User: What chemical problem does this site pose for a nanobody? The target is a DUF1952 domain-containing protein from Chloroflexota.

Target sequence: MFERIVRGIPLWLFREYIEQIGAEGKDDGWLHGEGWRARLTQIEDFEIGSLRVGQVRLEFEGEADSVAGAMAALEPKLMRGGG

Starting nanobody: QVQLVESGGGLVQAGGSLRLSCAASGATSSLLIMTWFRQAPGKEREFVAAVILSSGATTYLPSVKGRFTISRDNAKNTVYLQMSSLKPEDTAVYYCGGIALIPTKDNPNIAYWGQGTQVTVSS

Predicted structure:
């Protein structure tokens, strides 16, 4: 199990990014790829002063090499979406 | 990793103006928000202003709103704090901070800090 918080990317777009790296949604609330699965949870916003920015918890499960590969494929998409 | 370097501090008389700069280098695409904080002697570090780098949306400490303006130059990876109508109570070390898209477990809020630049407002 591996977890990250990601700011500034709405849940629907984050889901699209995970599907783009090879996942399909299943009835168990997870997105499933080869050797891994991911779960996205909308959590409390990040706040600073009067600004609010959405946060999504990303959870990965699976074989270590498969999870590392999935995260490496996902990171460039997250940087474009936040930046 | 991201490095932040502040500049533009100095000594100024009350009513005067200064412009602070914060240049970001390294993995700057990982930054979501750049901020200014300040710390006067014997006081806690205080939020001053922030800007979301992608949208330009800003927020300010109420006591500086209308006198200070935060702005960005994304091409230069630099954020500015234009300070006007300065008061002796604005005297502090001003720190630039960076808030990451993906926070770390250990430092979930401000991921990067500069070393600070001194602003001294004489009466």
């Amino acid at each position: 199990m591996f977890e990250r918080i990601v700011r500034g990317i709405p849940l629907w777009l984050f889901r699209e990014y995970i599907e783009q790296i090879g996942a399909e949604g299943k009835d168990d609330g997870w997105l499933h790829g080869e050797g891994w699965r991911a779960r996205l949870t909308q959590i409390e916003d990040f706040e600073i002063g009067s600004l609010r920015v959405g946060q999504v918890r990303l959870e990965f499960e699976g074989e270590a090499d498969s999870v590392a590969g999935a995260m490496a494929a996902l990171e460039p998409k997250l940087m474009r979406g936040g930046g | 990793q991201v490095q932040l370097v502040e500049s533009g501090g100095g000594l100024v008389q009350a009513g005067g103006s200064l412009r602070l700069s914060c240049a970001a280098s390294g993995a700057t695409s990982s930054l979501l928000i750049m901020t200014w904080f300040r710390q006067a002697p014997g006081k806690e570090r205080e939020f001053v202003a922030a800007v979301i780098l992608s949208s330009g949306a800003t927020t300010y400490l109420p006591s500086v709103k209308g006198r200070f303006t935060i702005s960005r130059d994304n091409a230069k990876n630099t954020v500015y704090l234009q300070m006007s109508s300065l008061k002796p109570e604005d005297t502090a070390v001003y720190y630039c901070g960076g808030i990451a898209l993906i926070p770390t477990k250990d430092n979930p809020n401000i991921a990067y800090w500069g070393q600070g630049t001194q602003v001294t407002v004489s009466s």

Reply: A binder has to cover greasy side chains while accommodating the polar groups among them. The target presents Phe46, Ile48 and Leu51 on strands, Ser50 in a loop, Met79 on a helix, and a strand carrying the charged Arg4 and Arg7. The nanobody starts with CDR3 near Arg7, CDR2 near Leu51, and CDR1 touching Phe46 and Met79. Numbering is sequential along each chain, with no antibody scheme.

No binder here has been made or tested; all structures and binding effects are predictions.

User: My colleague wonders about A57Y. Does it bind more poorly than the starting design, or more strongly?

Reply: Far more poorly, by prediction. Ala57 in CDR2 only grazes the target's Leu51, and with tyrosine the binder has no reliable placement. The large ring may not fit, though that is an inference. The starting design stays.

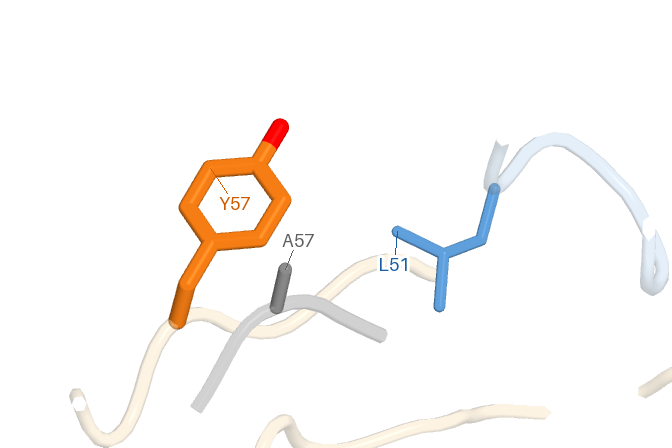
A57Y beside the target's Leu51, with the old side chain gray, the new one orange and target residues blue. Each close-up shows one of several predicted models, with close polar atoms joined by dashes; the text follows the consensus of the predictions, so the two can differ.

User: I'm curious whether A50N, I52L, S54T and L101R together leave the target bound more firmly.

Reply: No, predicted binding is much less firm. Before the change, CDR2's Ala50, Ile52 and Ser54 rest against the target's Ile48, Leu51 and Gly83, respectively. Leu101 in CDR3 pairs its backbone with the target's Arg7 and touches Met79 and Gly82. The variant has no dependable pose. Polar asparagine may suit Ile48 poorly, but no single mutation can be blamed.

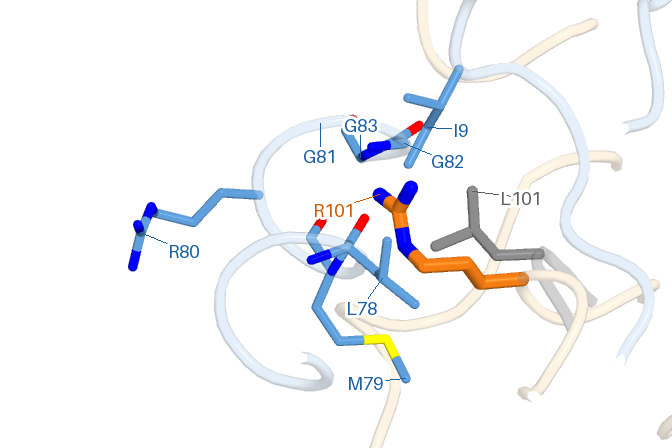
L101R, laid onto the earlier pose, with target residues Ile9 and Leu78 through Gly83.

User: Give a verdict on S30A: tighter, looser or the same?

Reply: About the same in the prediction. Ser30 in CDR1 lies against the target's Met79, whereas alanine only brushes it. Neither the hydroxyl nor that contact seems to matter much, and serine stays.

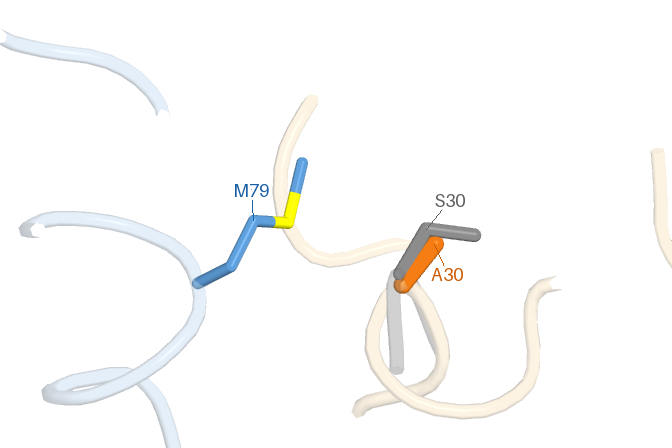
S30A next to the target's Met79.

User: What consequence does T104E have for binding?

Reply: Binding is predicted to become stronger. Neither threonine nor glutamate at this CDR3 position makes a steady contact with the target, so the contacts don't explain the gain. Attraction to the target's arginines is only a possibility. T104E is carried forward in the best design so far.

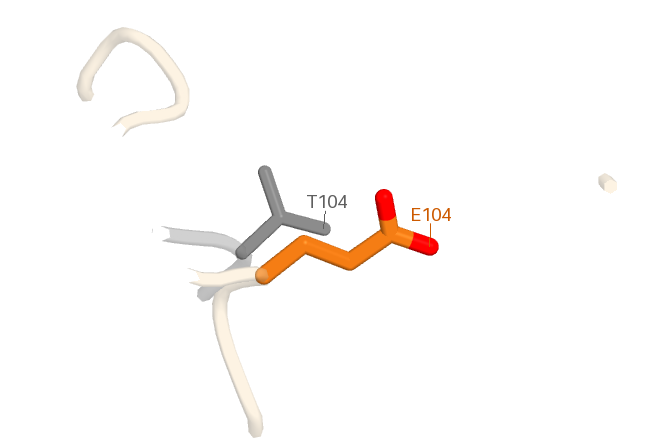
T104E, with no target residue close enough to be drawn.

User: Do T58M, T59I, A100Y and P103I bring about stronger binding than the best design so far?

Reply: No, predicted binding weakens greatly. In CDR2, Thr59 hydrogen-bonds to the side chain and backbone of the target's Ser50. Isoleucine still touches Ser50 and Leu51 but, lacking a hydroxyl, loses those bonds. Met58 gives up the faint contacts of Thr58.

In CDR3, Tyr100 keeps its backbone bond to the target's Arg7, Ile103 gains one to Ile5, and Glu104 forms a salt bridge with Arg4. The binder also gains a contact with Ile48 but loses some with Met79, Gly82 and Phe46. Losing the Ser50 bonds is a plausible cause, though it isn't isolated.

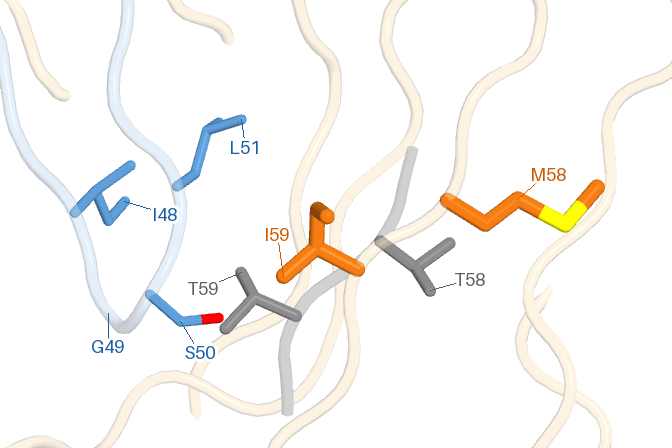
T59I and T58M with the target's Ile48, Gly49, Ser50 and Leu51.

User: Weaker or stronger: the binder with T35R?

Reply: Much weaker, as modelled. Thr35 in CDR1 sits just within reach of the target's Ile48, and arginine leaves the complex without a credible pose. A long, charged side chain probably fits badly beside that hydrophobic residue.

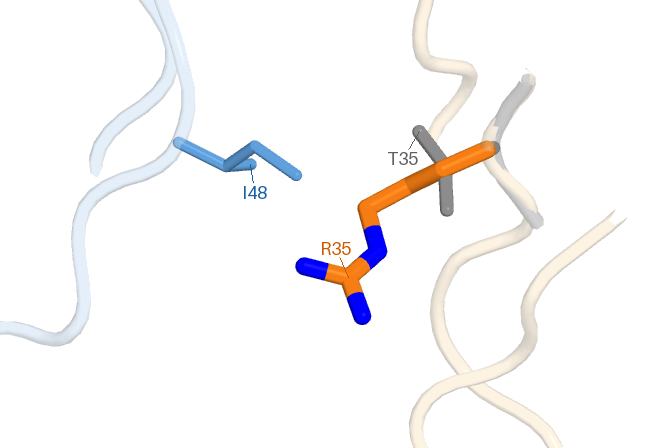
T35R, laid onto the earlier pose, near the target's Ile48.

User: My colleague asks about S30T, T35V, A100I and N109L. How does that variant compare with the best design so far?

Reply: It is expected to bind far more poorly. Originally, Ser30 touches the target's Met79, Thr35 skims Ile48, the Ala100 backbone bonds to Arg7, and Asn109 in CDR3 rests on Phe46. Each replacement is more hydrophobic, yet no trustworthy pose emerges. Extra grease is evidently not enough, and the cause remains unresolved.

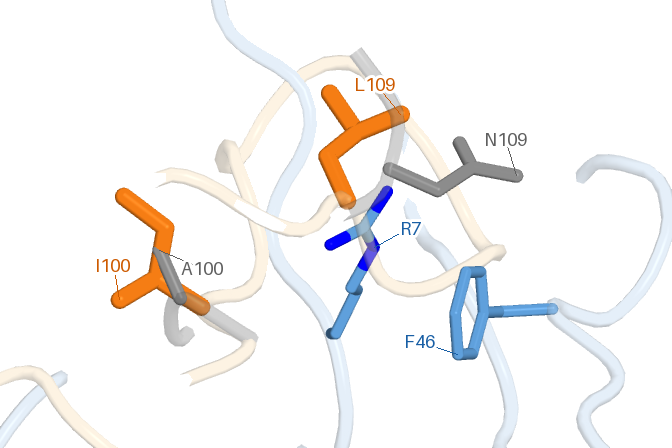
N109L and A100I, laid onto the earlier pose, with the target's Arg7 and Phe46.

User: I'd like to know whether T59E, I99F, L101I and N109S leave the target held more firmly.

Reply: No, far less firmly by prediction, and the placement becomes uncertain. These mutations alter the binder's contacts with the target's Ser50 (Thr59), Phe46 (Ile99 and Asn109), and Arg7 and Met79 (Leu101). Both variants that replace Thr59 fare badly, which suggests its small, hydroxyl-bearing side chain matters, but both carry other changes.

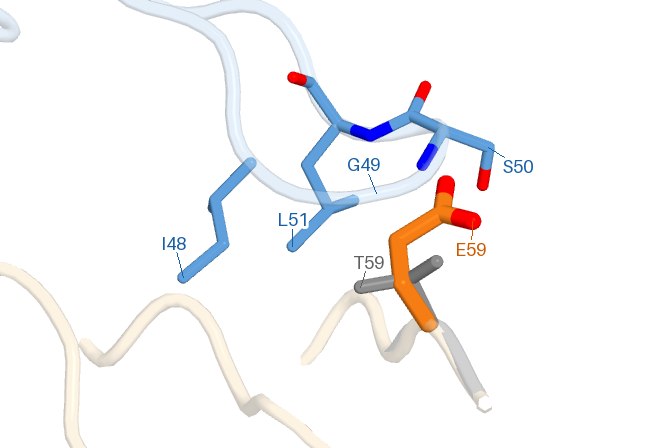
T59E, laid onto the earlier pose, with the target's Ile48 through Leu51.

User: What is the verdict on L101R alone: tighter, looser or the same?

Reply: Essentially the same computed binding. Arginine keeps the backbone pairing with the target's Arg7 and the contact with Met79, loses Gly82, and adds a hydrogen bond to the Met79 backbone. Its long hydrocarbon stem can plausibly stand in for leucine. Elsewhere, the binder's Thr35 and Ala50 settle against Ile48, while Ser54 leaves Gly83. So L101R by itself is unlikely to explain the second round's loss. Leucine stays in this round.

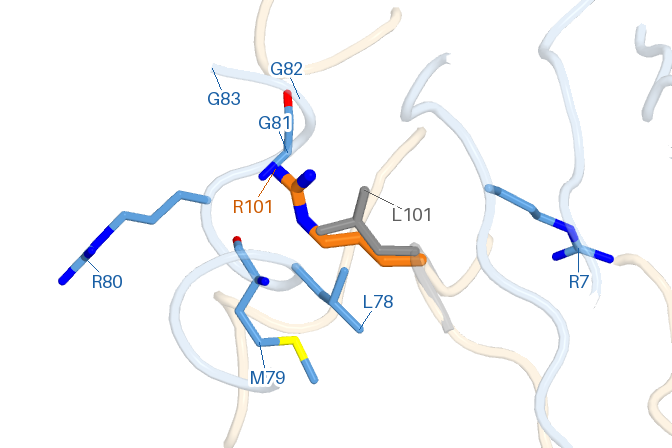
L101R with the target's Arg7 and Leu78 through Gly83.

User: What does T58N do to binding?

Reply: Predicted binding is about unchanged. Like threonine, asparagine at this CDR2 position only grazes the target's Ser50 and Leu51. The binder's Ala50 gains contact with Ile48, with no evident benefit, and the mutation is not kept.

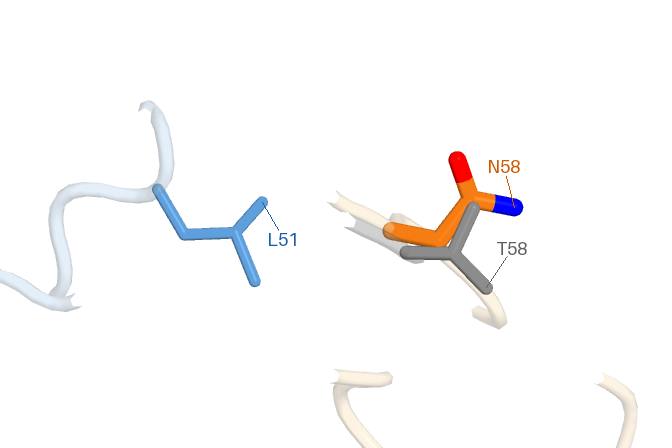
T58N near the target's Leu51.

User: Does T58Y bring about stronger binding?

Reply: No, modelled binding roughly matches the best design so far. The ring just brushes the target's Leu51, and the binder's Ala50 again meets Ile48. Position 58 seems to lie at the rim, where quite different side chains fit but contribute little. Threonine stays.

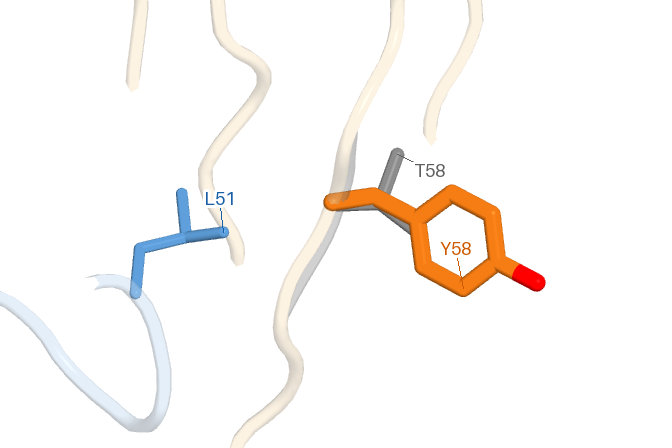
T58Y near the target's Leu51.

User: Is the binder with P103V weaker or stronger?

Reply: Stronger, by prediction. Both proline and valine at this CDR3 position lie against the target's Ile5 and Arg7, but valine adds a backbone-to-backbone hydrogen bond with Ile5. Proline has no amide hydrogen to donate, so replacing it probably lets the loop pair more fully with the target's strand. Ile103 makes the same bond in the fifth round, where other changes may mask its value. The binder's Glu104 now reaches Arg4, while Ser30 loses its packing against Met79. P103V joins T104E in the best design so far.

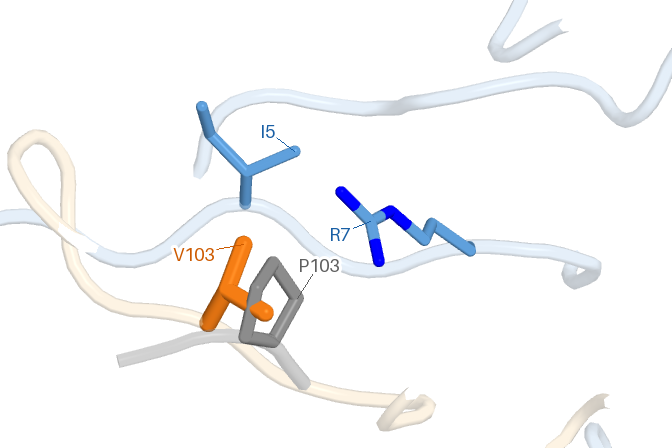
P103V with the target's Ile5 and Arg7.

User: My colleague also raises A100P, L101R, V103P and E104T together. Is binding poorer, stronger or comparable?

Reply: It is predicted to be far poorer. Pro103 loses the backbone bond to the target's Ile5, and Thr104 loses the packing and salt bridge that Glu104 makes with Arg4 in the best design so far. Pro100 and Arg101 retain their backbone bonds to Arg7. Undoing both earlier gains probably accounts for much of the drop, although Pro100 could contribute.

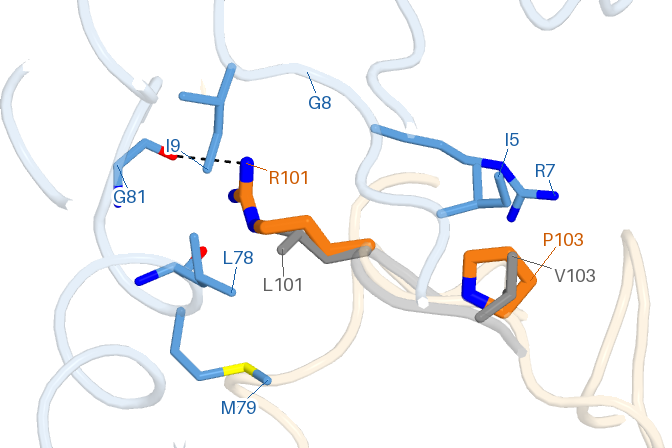
L101R and V103P with target residues including Ile5, Arg7, Leu78 and Met79.

User: I'm curious whether A100L, L101R, D106N and I110P leave the target bound more firmly.

Reply: Yes, more firmly in the prediction. All are in CDR3. Leu100 and Arg101 preserve the backbone bonds to the target's Arg7, and Arg101 still touches Met79, though not Gly82. Asp106 has no steady contact, whereas Asn106 lies against the target's Ile5 and hydrogen-bonds to Gln55. A neutral amide can donate hydrogen bonds and is easier to bury than a carboxylate. Position 110 makes no lasting contact before or after, though proline might stiffen the loop.

Asn106 offers the most visible explanation, but the credit belongs to the set. All four mutations enter the best design so far.

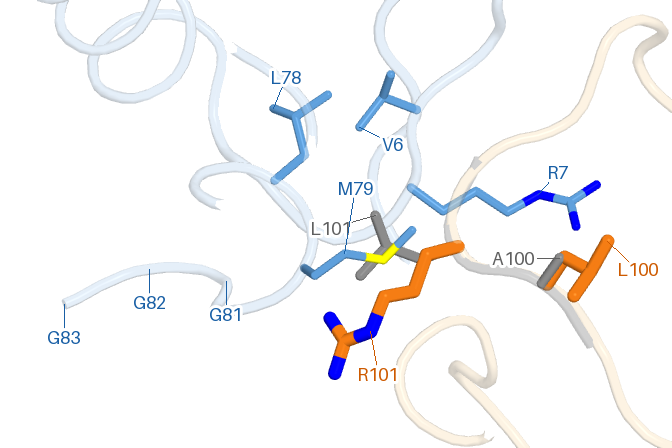
L101R and A100L with target residues including Val6, Arg7, Leu78 and Met79.

User: Give a verdict on S29N: tighter, looser or the same?

Reply: Much the same, as computed. Either side chain at this CDR1 position only skims the target's Met79, so the position seems peripheral. The binder's Ile102 picks up a contact with Met79 without a clear gain. Serine stays.

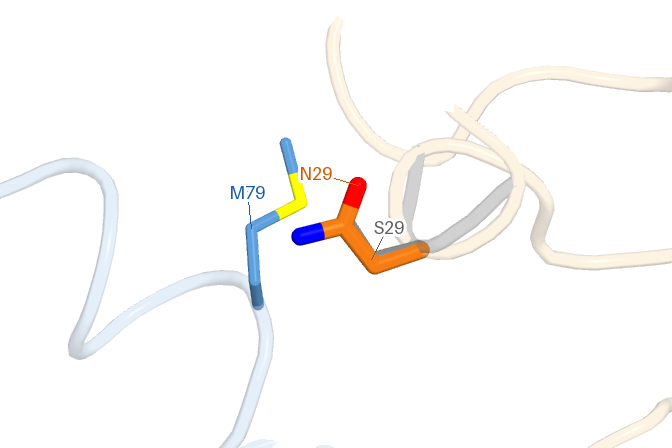
S29N beside the target's Met79.

User: What consequence does I52Q have?

Reply: Little or none for predicted binding. Ile52 in CDR2 rests on the target's Leu51, while glutamine only brushes Leu51 and Val53, and the binder's Ala50 loses contact with Ile48. That the looser packing costs so little suggests these contacts are secondary. Isoleucine is retained.

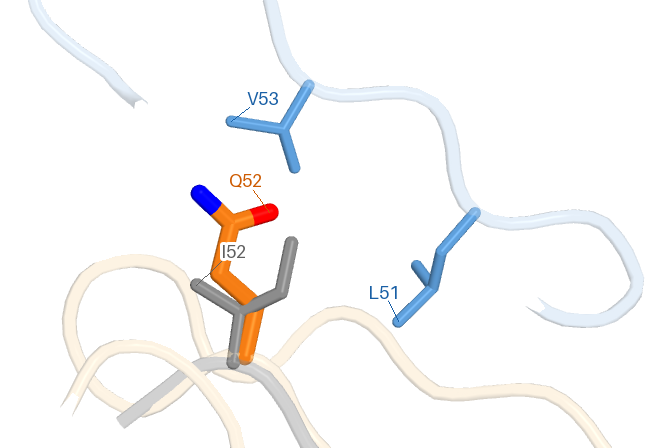
I52Q with the target's Leu51 and Val53.

User: Do S30G, I33V, I102F and E104Q bring about stronger binding?

Reply: No, binding is predicted to weaken. In CDR1, Gly30 grazes the target's Met79 as serine does, but the shorter Val33 nearly loses the contact Ile33 has with Phe46. In CDR3, Phe102 keeps the target's Val6 and Leu78 and trades Arg4 for Met79. Gln104 still touches Arg4 but, being neutral, cannot form the salt bridge. Arg101 gains a bond to the Met79 backbone. The lost charge pair and thinner cover of Phe46 are plausible causes, neither tested alone.

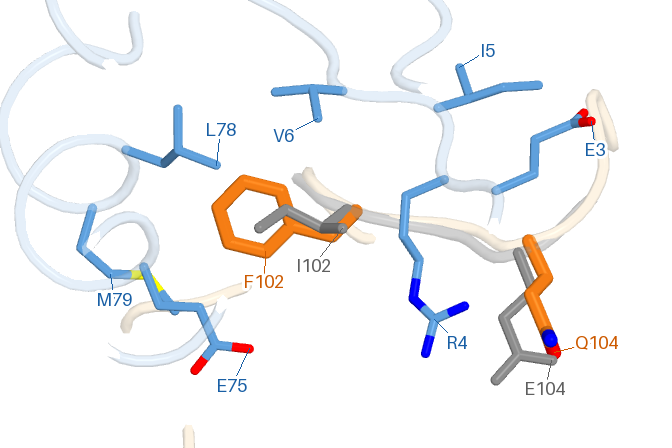
I102F and E104Q with target residues including Arg4, Val6, Leu78 and Met79.

User: Weaker or stronger: the binder with L100G, V103G, E104G and N107D?

Reply: Far weaker, as modelled. Gly100 and Gly103 keep their backbone bonds to the target's Arg7 and Ile5, and Gly104 makes one to Arg7. However, Val103's packing on Ile5 and Arg7 disappears, as does Glu104's salt bridge with Arg4. Asp107 loses the backbone bond Asn107 makes to Arg7.

The binder's Ile102 also slips from Val6 and Leu78 toward Met79, Asn106 leaves Ile5, and Arg101 gains a bond to the Gly81 backbone. Backbone bonds alone seem insufficient when glycines strip away side chains and probably loosen CDR3.

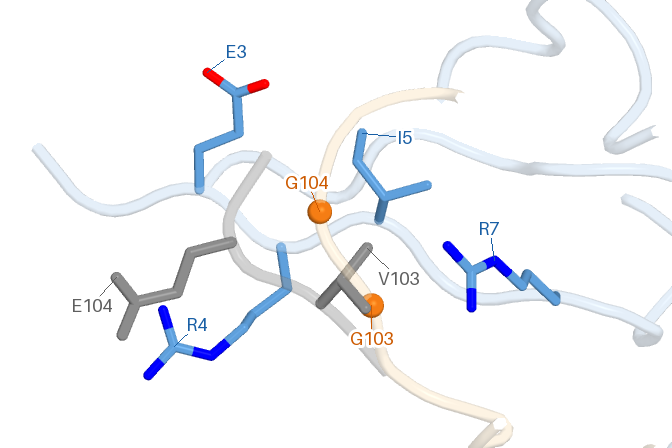
V103G and E104G with the target's Glu3, Arg4, Ile5 and Arg7.

User: Which design is best overall?

Reply: The one from round fourteen, carrying A100L, L101R, P103V, T104E, D106N and I110P. It is predicted to bind far better than the start, with a confidently modelled interface.

Final nanobody: QVQLVESGGGLVQAGGSLRLSCAASGATSSLLIMTWFRQAPGKEREFVAAVILSSGATTYLPSVKGRFTISRDNAKNTVYLQMSSLKPEDTAVYYCGGILRIVEKNNPNPAYWGQGTQVTVSS

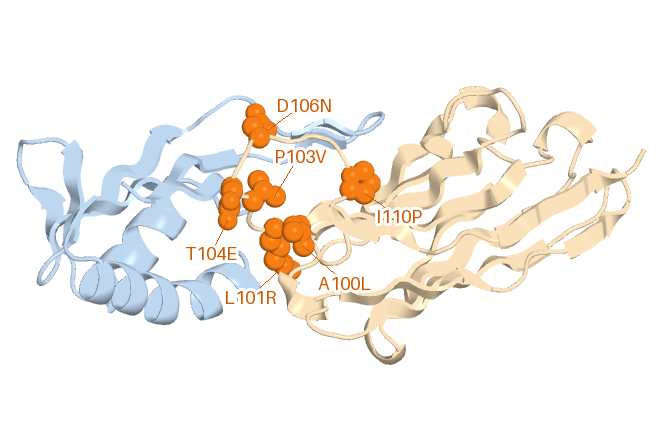
The whole final complex, with the target pale blue, the binder pale orange and side chains that differ from the start as orange spheres.

User: What does this target want from a binder?

Reply: The predictions favor a CDR3 that pairs with the target's strand from Arg4 to Arg7. Binder positions 100, 101 and 107 bond to Arg7 through their backbones, with leucine or arginine acceptable at 101. At 103 they favor valine, which offers Ile5 both a backbone amide and hydrophobic contact, and at 104 glutamate, facing Arg4. The best design also has Ile102 against the target's Val6 and Leu78, and Asn106 bonded to Gln55, though neither contribution is isolated.

Across the site, the favored design covers the target's Phe46 with Ile33 and Ile99, meets Ile48 with Phe47 and Ala50, and bonds to Ser50 through Thr59. Binder positions 29, 30, 52 and 58 tolerate the single mutations tried.

The predictions argue against tyrosine at 57, arginine at 35 and proline at 103. With less certainty, because the changes come in groups, they also disfavor replacing Thr59, removing the charge at 104 and filling CDR3 with glycine.